The starting design is a 114-residue nanobody with no convincing place to sit: the prediction cannot settle on how it meets its target, a DUF6318 domain-containing protein from Micrococcaceae. Every structure and outcome here is computed, judged at the modelled interface rather than measured.

The target sequence, possibly one domain of the protein: MADETPTATAAATPTSTPSAVYKPADASGPAQNVPVPVLPEVAKTETKEGAEAFTKYWFSVLSYAYETGDTDALSKLSKPGCAFCQGLVADIEAAWAEGKWVSGGQIEIPVATATPSTDGSTQVVLQVLQKELVIRNQDGSPYQEKTAATNSGSVAMLNFADSGWVVNDLGLIR

The starting nanobody: QVQLVESGGGLVQAGGSLRLSCAASGSTIRYYTVGWYRQAPGKQRELVAAITSDGSTDYADSVKGRFTLSRDNAKNTVYLQMNSLKPEDTAVYYCNVDTFIGYWGQGTQVTVSS

A model of the two together, with the target as the first chain:
């Protein structure tokens, strides 16, 4: 038997015992009971370490948006002027339109290095590992050729606002 | 909705030239690597050329010196100039915007006759 047993990843979840178990997306349907990413306490600080942790969190929110179609947090953590961020939101919304869903696409950030700029922004250079991703039609068939797993560099430009860190610009390094 | 529209394909004699365009809508390509791929009947899709956000280019060995990739961020468009075309270049040409998800266009047919 196929045994892709879901394992709930530790997150700051409700104290009540969940009645539902995380199930990742597959050809049978979208993911269920996806844990909500939690902003680490260090990411709330205006420090090098805070910027690095926030950027990793931002990508976990991106991965959550892939898996759920819920782009609300991703949008709120990104400035409207971040064209790349707006493109990602639009891409995810298109992927979830018409009963489609996304399987795969989990993201890991092995390295993130923040450097403050003289203009008050903070640049974070990071490595982005994204697993293979499939957009699935309502019947579970692939909508398009799968997106191969990638290992890429990225640069995020952050500002620290009253509400905390926000991404004001984002791009890929090749 | 992110859409990529390839254009500029057609029938051309060997030794001729074509210029392909990939115009994007619904997403700004300024921060993305854009790739051109091609697929001949019965063959696997292969990377032909890619251009990064900062304008760096990379080419498959089979097309180096003949193909030139450029981008115009103001028009949200990438161009593939194909010179000295050979019958072996006959394929459907697709563009792909590297957006982490990676959307593809419908493709444009290039046919090089002897």
């Amino acid at each position: 038997m196929a045994d892709e047993t879901p394992t709930a990843t530790a997150a700051a979840t409700p104290t009540s015992t969940p009645s539902a178990v995380y199930k990742p997306a597959d050809a049978s349907g979208p993911a269920q009971n996806v844990p909500v990413p939690v902003l680490p306490e260090v990411a709330k600080t205006e420090t090098k370490e805070g910027a690095e942790a926030f950027t990793k969190y931002w990508f976990s929110v991106l991965s959550y948006a892939y898996e759920t179609g819920d782009t609300d947090a991703l949008s709120k953590l990104s400035k409207p002027g971040c064209a790349f961020c707006q493109g990602l939101v639009a891409d995810i919304e298109a992927a979830w339109a018409e009963g489609k869903w996304v399987s795969g696409g989990q993201i890991e950030i092995p390295v993130a290095t923040a450097t403050p700029s003289t203009d008050g922004s903070t640049q974070v250079v990071l490595q982005v590992l994204q697993k293979e991703l499939v957009i699935r039609n309502q019947d579970g068939s692939p909508y398009q050729e799968k997106t191969a797993a990638t290992n890429s560099g990225s640069v995020a430009m952050l500002n620290f606002a009253d509400s905390g860190w926000v991404v004001n610009d984002l791009g890929l390094i090749r | 909705q992110v859409q990529l529209v390839e254009s500029g394909g057609g029938l051309v004699q060997a030794g001729g030239s074509l210029r392909l365009s990939c115009a994007a809508s619904g997403s700004t390509i300024r921060y993305y690597t854009v790739g051109w791929y091609r697929q001949a009947p019965g063959k696997q899709r292969e990377l032909v050329a890619a251009i990064t956000s900062d304008g760096s280019t990379d080419y498959a060995d089979s097309v180096k010196g003949r193909f030139t990739l450029s981008r115009d961020n103001a028009k949200n468009t990438v161009y593939l100039q194909m010179n000295s075309l050979k019958p072996e270049d006959t394929a459907v040409y697709y563009c792909n915007v590297d957006t982490f998800i990676g959307y593809w266009g419908q493709g444009t047919q290039v046919t090089v006759s002897s």

Residues are numbered sequentially along each chain, without an antibody numbering scheme. Each step edits the nanobody and is compared with the incumbent, the best design so far.

What does R30Y do in CDR1? The design ranks about the same. Trading a positive charge for an aromatic ring leaves the nanobody's placement just as uncertain, so there are no reliable contacts to interpret.

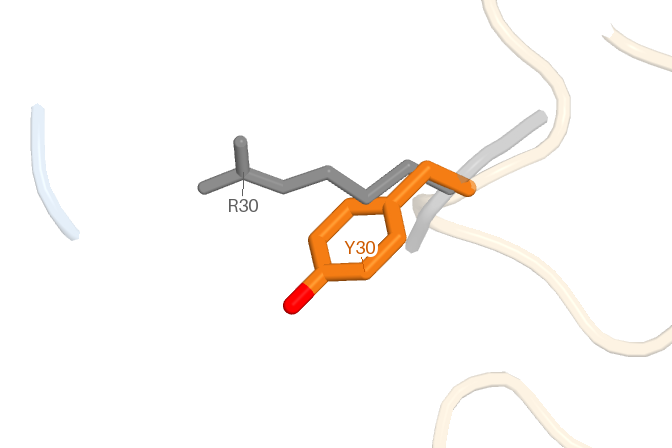
R30Y, with the old binder laid onto the new pose, the old side chain gray and the new one orange; target residues, blue in these close-ups, are too distant to be drawn. The close-ups each come from a single predicted structure, whose polar contacts are dashed; the text follows the consensus of the predictions, so the two can differ.

How does F100Y fare in CDR3? Predicted affinity rises sharply, and this becomes the incumbent. The nanobody now has a well-defined position, with Y100 nestled among the target's F59, L62, F84, L88, V128 and L172. Its backbone hydrogen-bonds to target Q130, and it makes another hydrogen bond to S154. Phenylalanine already offered a ring for this hydrophobic pocket, so the added hydroxyl plausibly fixes the ring in place by finding a polar partner.

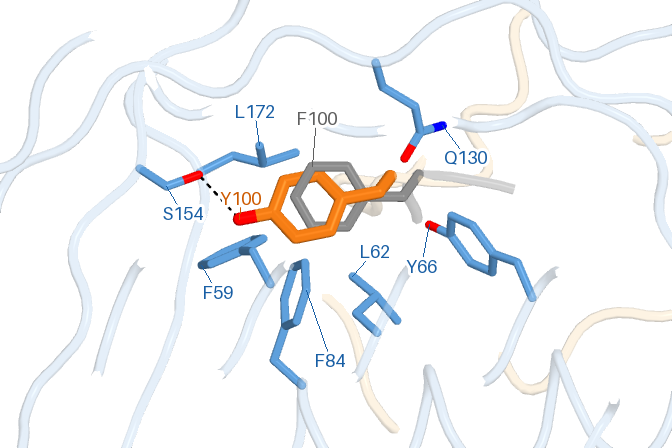
F100Y, with target residues including F59, L62, F84, Q130 and S154.

What happens with Y100K? The design ranks far worse. The pocket contacts of Y100 give way to an uncertain pose. Lysine is long and has a polar tip, but it lacks a ring, and burying its charge among hydrophobic side chains is probably costly.

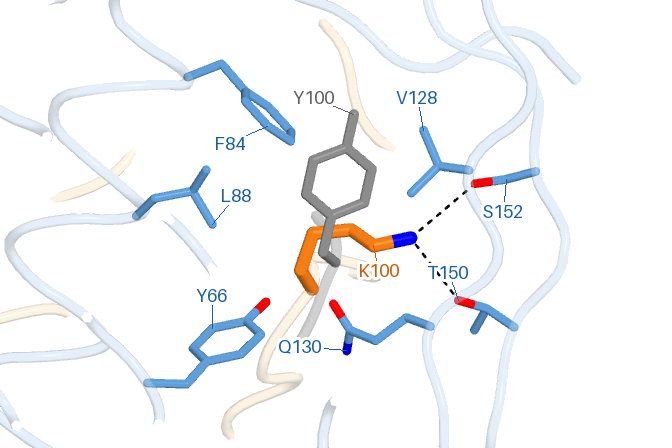
Y100K, with target residues including Y66, F84, L88, V128 and Q130.

What about T99E, one position earlier in the loop? The modelled interface deteriorates badly. T99 only grazes the target's F84, L88 and L172, yet with glutamate the nanobody can no longer be placed reliably. A larger, charged side chain may be hard to accommodate on this greasy rim.

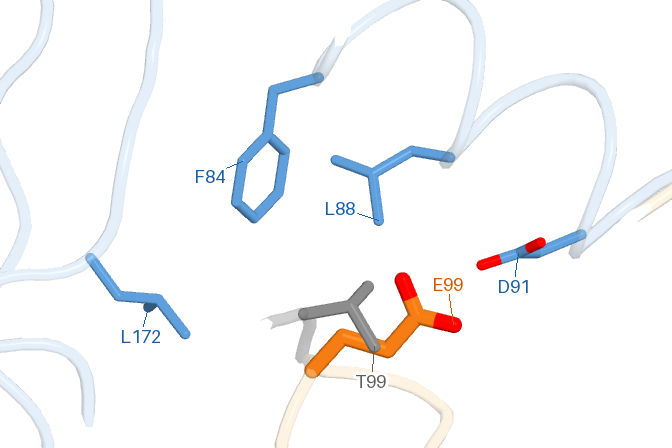
T99E, with target F84, L88, D91 and L172.

How does Y100V compare? Predicted affinity falls steeply. The defined pose disappears again, even though valine is hydrophobic. It is probably too short to fill the space tyrosine occupies, and it has no hydroxyl to offer the target's S154.

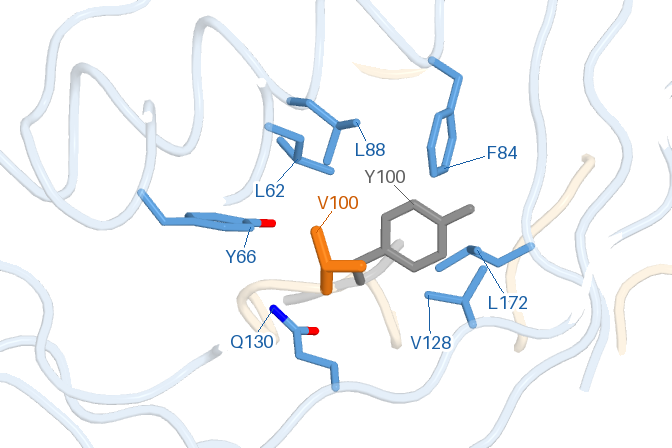
Y100V, with target residues including L62, F84, L88, V128 and L172.

What comes of D98I, also in CDR3? It ranks worse. D98 rests against the target's L172 and forms a salt bridge with R174. Isoleucine touches both, and the nanobody's T99 leans more firmly on target F84, but the charge pairing is gone. The extra hydrophobic contact apparently does not make up for it.

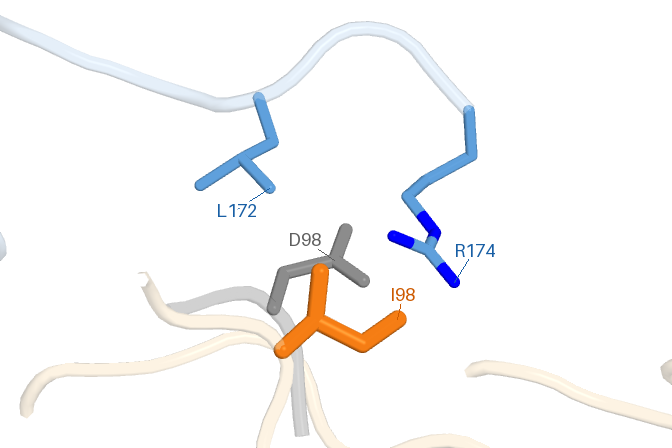
D98I, with target L172 and R174.

Where does G35K, in CDR1, leave the design? Far below the incumbent in rank. G35 has no consistent contact with the target, while lysine just reaches target R174, and the nanobody's I101 gains a backbone hydrogen bond to T147. Those contacts hardly explain so large a drop. Repulsion from the arginine, or crowding where glycine left room, could be responsible.

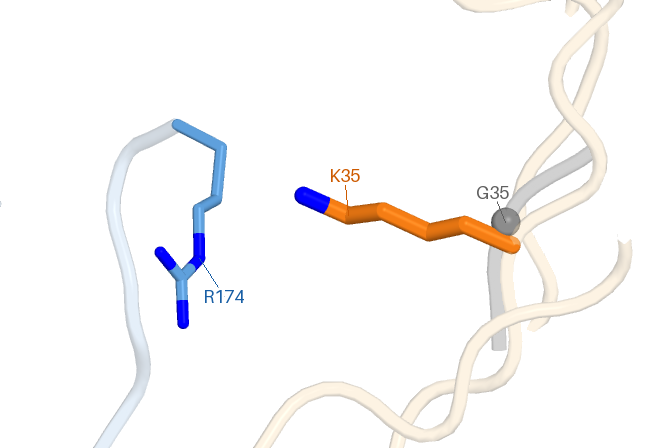
G35K, with target R174.

What is the effect of Y32R in the same loop? The ranking barely moves. Y32 lies against the target's F84 and G87, hydrogen-bonding to D91 and the backbones of G87 and L88. With arginine the pose shifts, and R32 contacts F84 and A83, bonding to the latter's backbone. The nanobody's Y31 loses its hold on target A83, Q86 and G87. Meanwhile its I101 gains contact with D91 and a backbone hydrogen bond to T147, and its G102 gains one to Q144. Gains and losses seem to cancel, and Y32 stays.

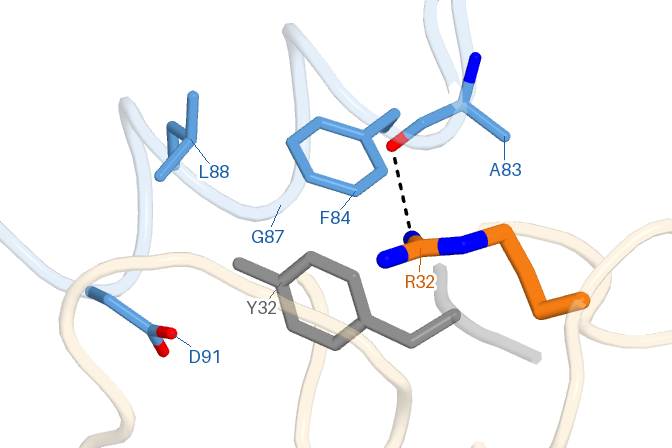
Y32R, with target A83, F84, G87, L88 and D91.

And D98E? The modelled interface improves, making this the new incumbent. Glutamate keeps the salt bridge to the target's R174 and now lies against that arginine, where aspartate lay against L172. Its extra methylene probably lets the same charge meet its partner more comfortably.

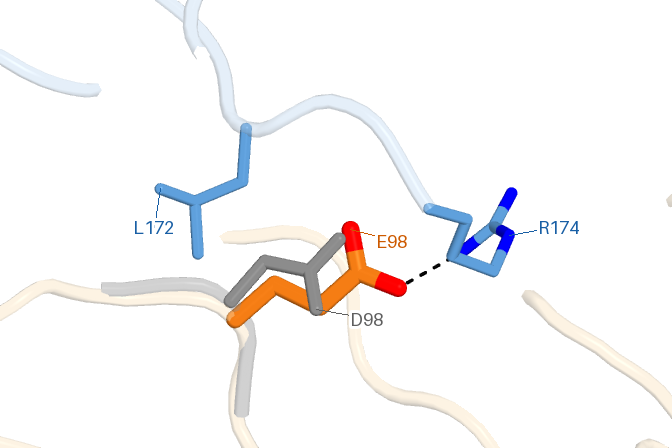
D98E, with target L172 and R174.

How does G102I play out further along CDR3? Predicted affinity falls. Glycine brushes the target's T147, whereas isoleucine finds no lasting partner, and neighbouring I101 loses contact with target L133. Glycine allows backbone shapes that branched residues resist, so the edit may disturb how the loop presents its neighbour.

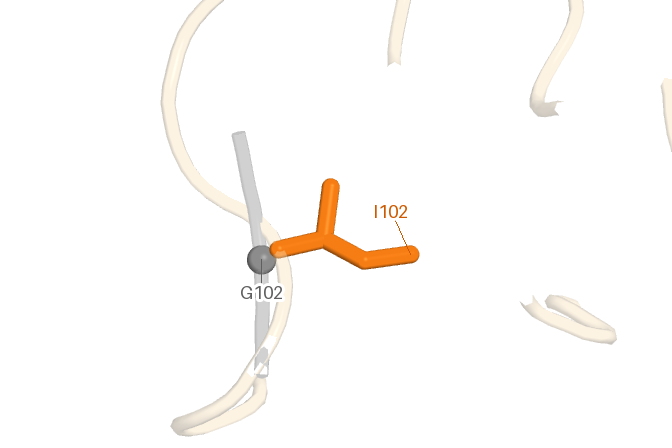
G102I, with no target residue close enough to be drawn.

What does I101F bring? The design ranks far better and takes over as incumbent. Isoleucine contacts the target's Y66 and L133. Phenylalanine keeps both, extends to L88, D91 and I92, and makes a backbone hydrogen bond to T147. The broad ring appears to cover this largely hydrophobic patch more fully. Other parts of the nanobody engage too: V2 makes a backbone hydrogen bond to target Q144, framework L47 meets R174, and Y103 hydrogen-bonds to D91.

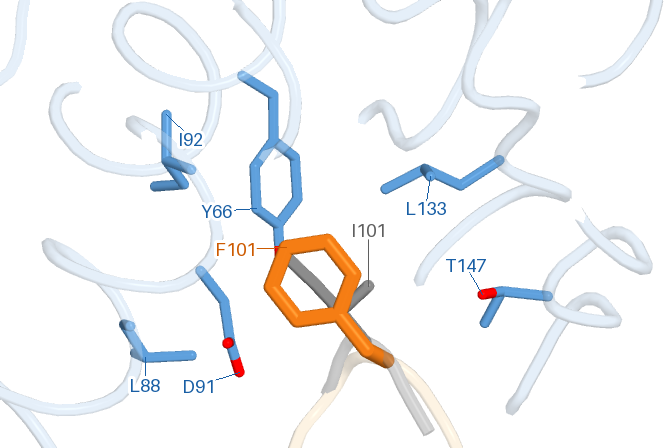
I101F, with target Y66, L88, D91, I92, L133 and T147.

Back in CDR1, what does S27V do? Predicted affinity is essentially unchanged. Serine hydrogen-bonds to the target's D91, which valine only skims. The nanobody's Y103 also lets go of D91, while its Y31 gains a backbone-to-backbone hydrogen bond with target F84. Either the new bond compensates or these D91 contacts count for little. The incumbent keeps its serine.

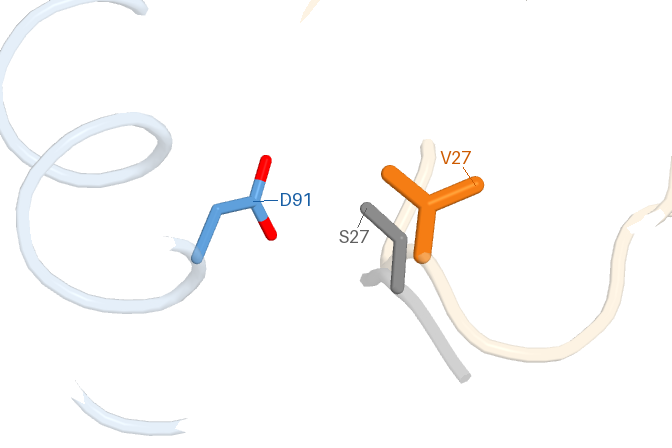
S27V, with target D91.

How does the interface respond to E98L? In the model, it deteriorates. Leucine still lies against the target's R174 but cannot form the salt bridge, and the nanobody's Y103 loses its contact and hydrogen bond with D91. Together with D98I, this suggests that touching the arginine is less valuable than pairing with its charge.

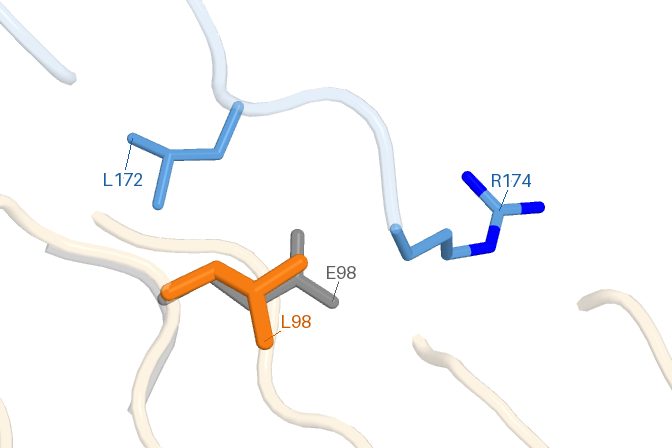
E98L, with target L172 and R174.

What follows from Y100N? A large fall in predicted affinity. Asparagine retains the backbone hydrogen bond to the target's Q130 and contact with L88, but gives up the rest of the pocket and the bond to S154. The nanobody's F101 picks up target I135, while its L47 leaves R174. A small polar side chain seems no substitute for a ring that carries a polar group deep into the pocket.

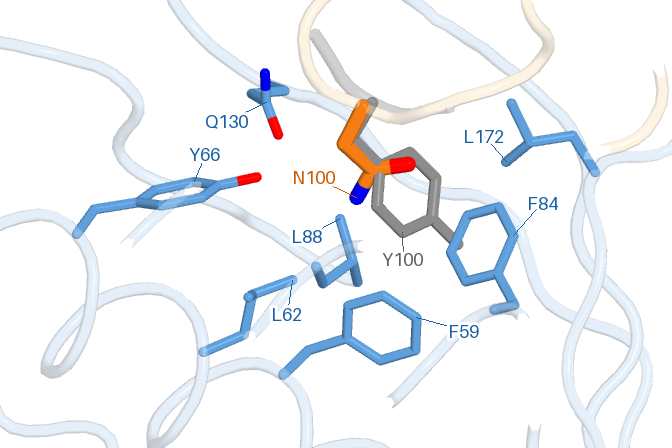
Y100N, with target residues including F59, L62, F84, L88 and Q130.

What does Y100V do now that E98 and F101 are present? It again ranks far worse. The nanobody's placement becomes uncertain, so the improved neighbours apparently cannot hold the interface together with only a valine at the pocket.

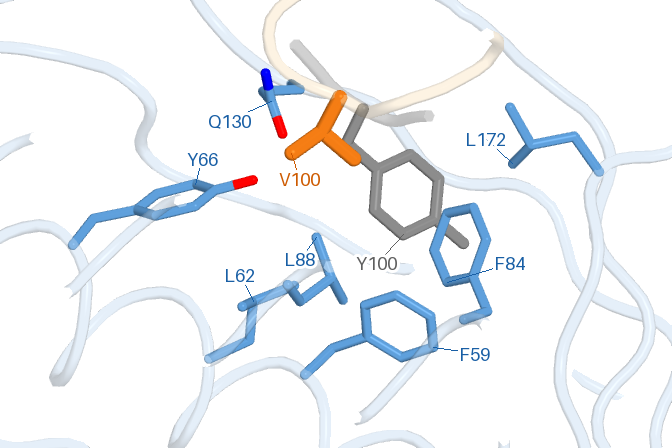
Y100V alongside E98 and F101, with target residues including F59, L62, F84, L88 and L172.

What about A50I in CDR2? The modelled interface is neither better nor worse. Isoleucine makes fuller contact with the target's R174 than alanine does, but the nanobody's L47 loses its contact with that arginine, and its Y103 disengages from D91. This looks like an even trade, and the edit is not kept.

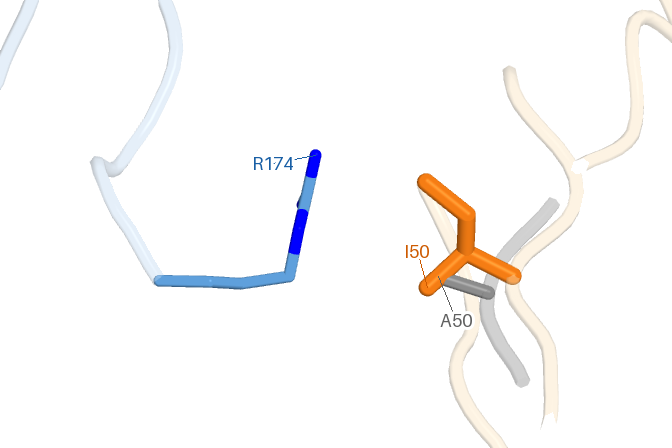
A50I, with target R174.

The best design overall carries F100Y, D98E and I101F, all in CDR3. It ranks far better than the start, and its interface is predicted with confidence.

Its sequence: QVQLVESGGGLVQAGGSLRLSCAASGSTIRYYTVGWYRQAPGKQRELVAAITSDGSTDYADSVKGRFTLSRDNAKNTVYLQMNSLKPEDTAVYYCNVETYFGYWGQGTQVTVSS

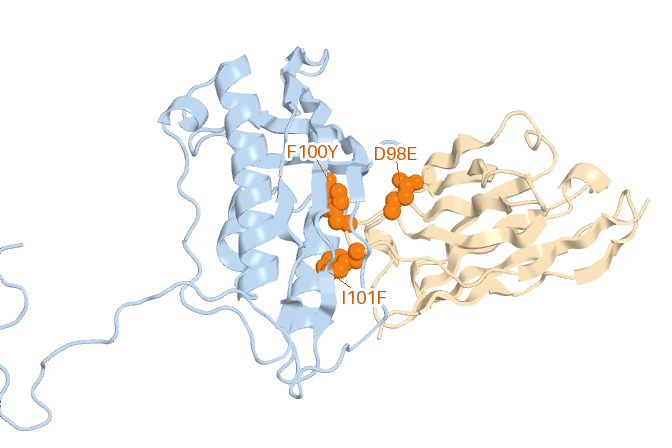
The final complex, with the target pale blue, the nanobody pale orange and the side chains that differ from the start as orange spheres.

Above all, the predictions favor a tyrosine at nanobody position 100, filling the target's pocket of F59, L62, F84, L88, V128 and L172 and hydrogen-bonding to S154 and, through its backbone, Q130. Phenylalanine, lysine, valine and asparagine all fall far short. Beside it, they favor a broad hydrophobic ring at 101 to cover target Y66, L88, I92 and L133. Position 98 does best with an acid to pair with R174, preferably glutamate.

Around that core, the nanobody's Y31 and Y32 lie along the helical stretch from target A83 to D91, and its first residues meet the loop at Y143 and Q144. The edges look more forgiving, since the edits tried at 27, 32 and 50 change little. The predictions argue against glutamate beside the pocket at 99, a hydrophobic replacement for the acid at 98, and replacing the glycines with lysine at 35 or isoleucine at 102.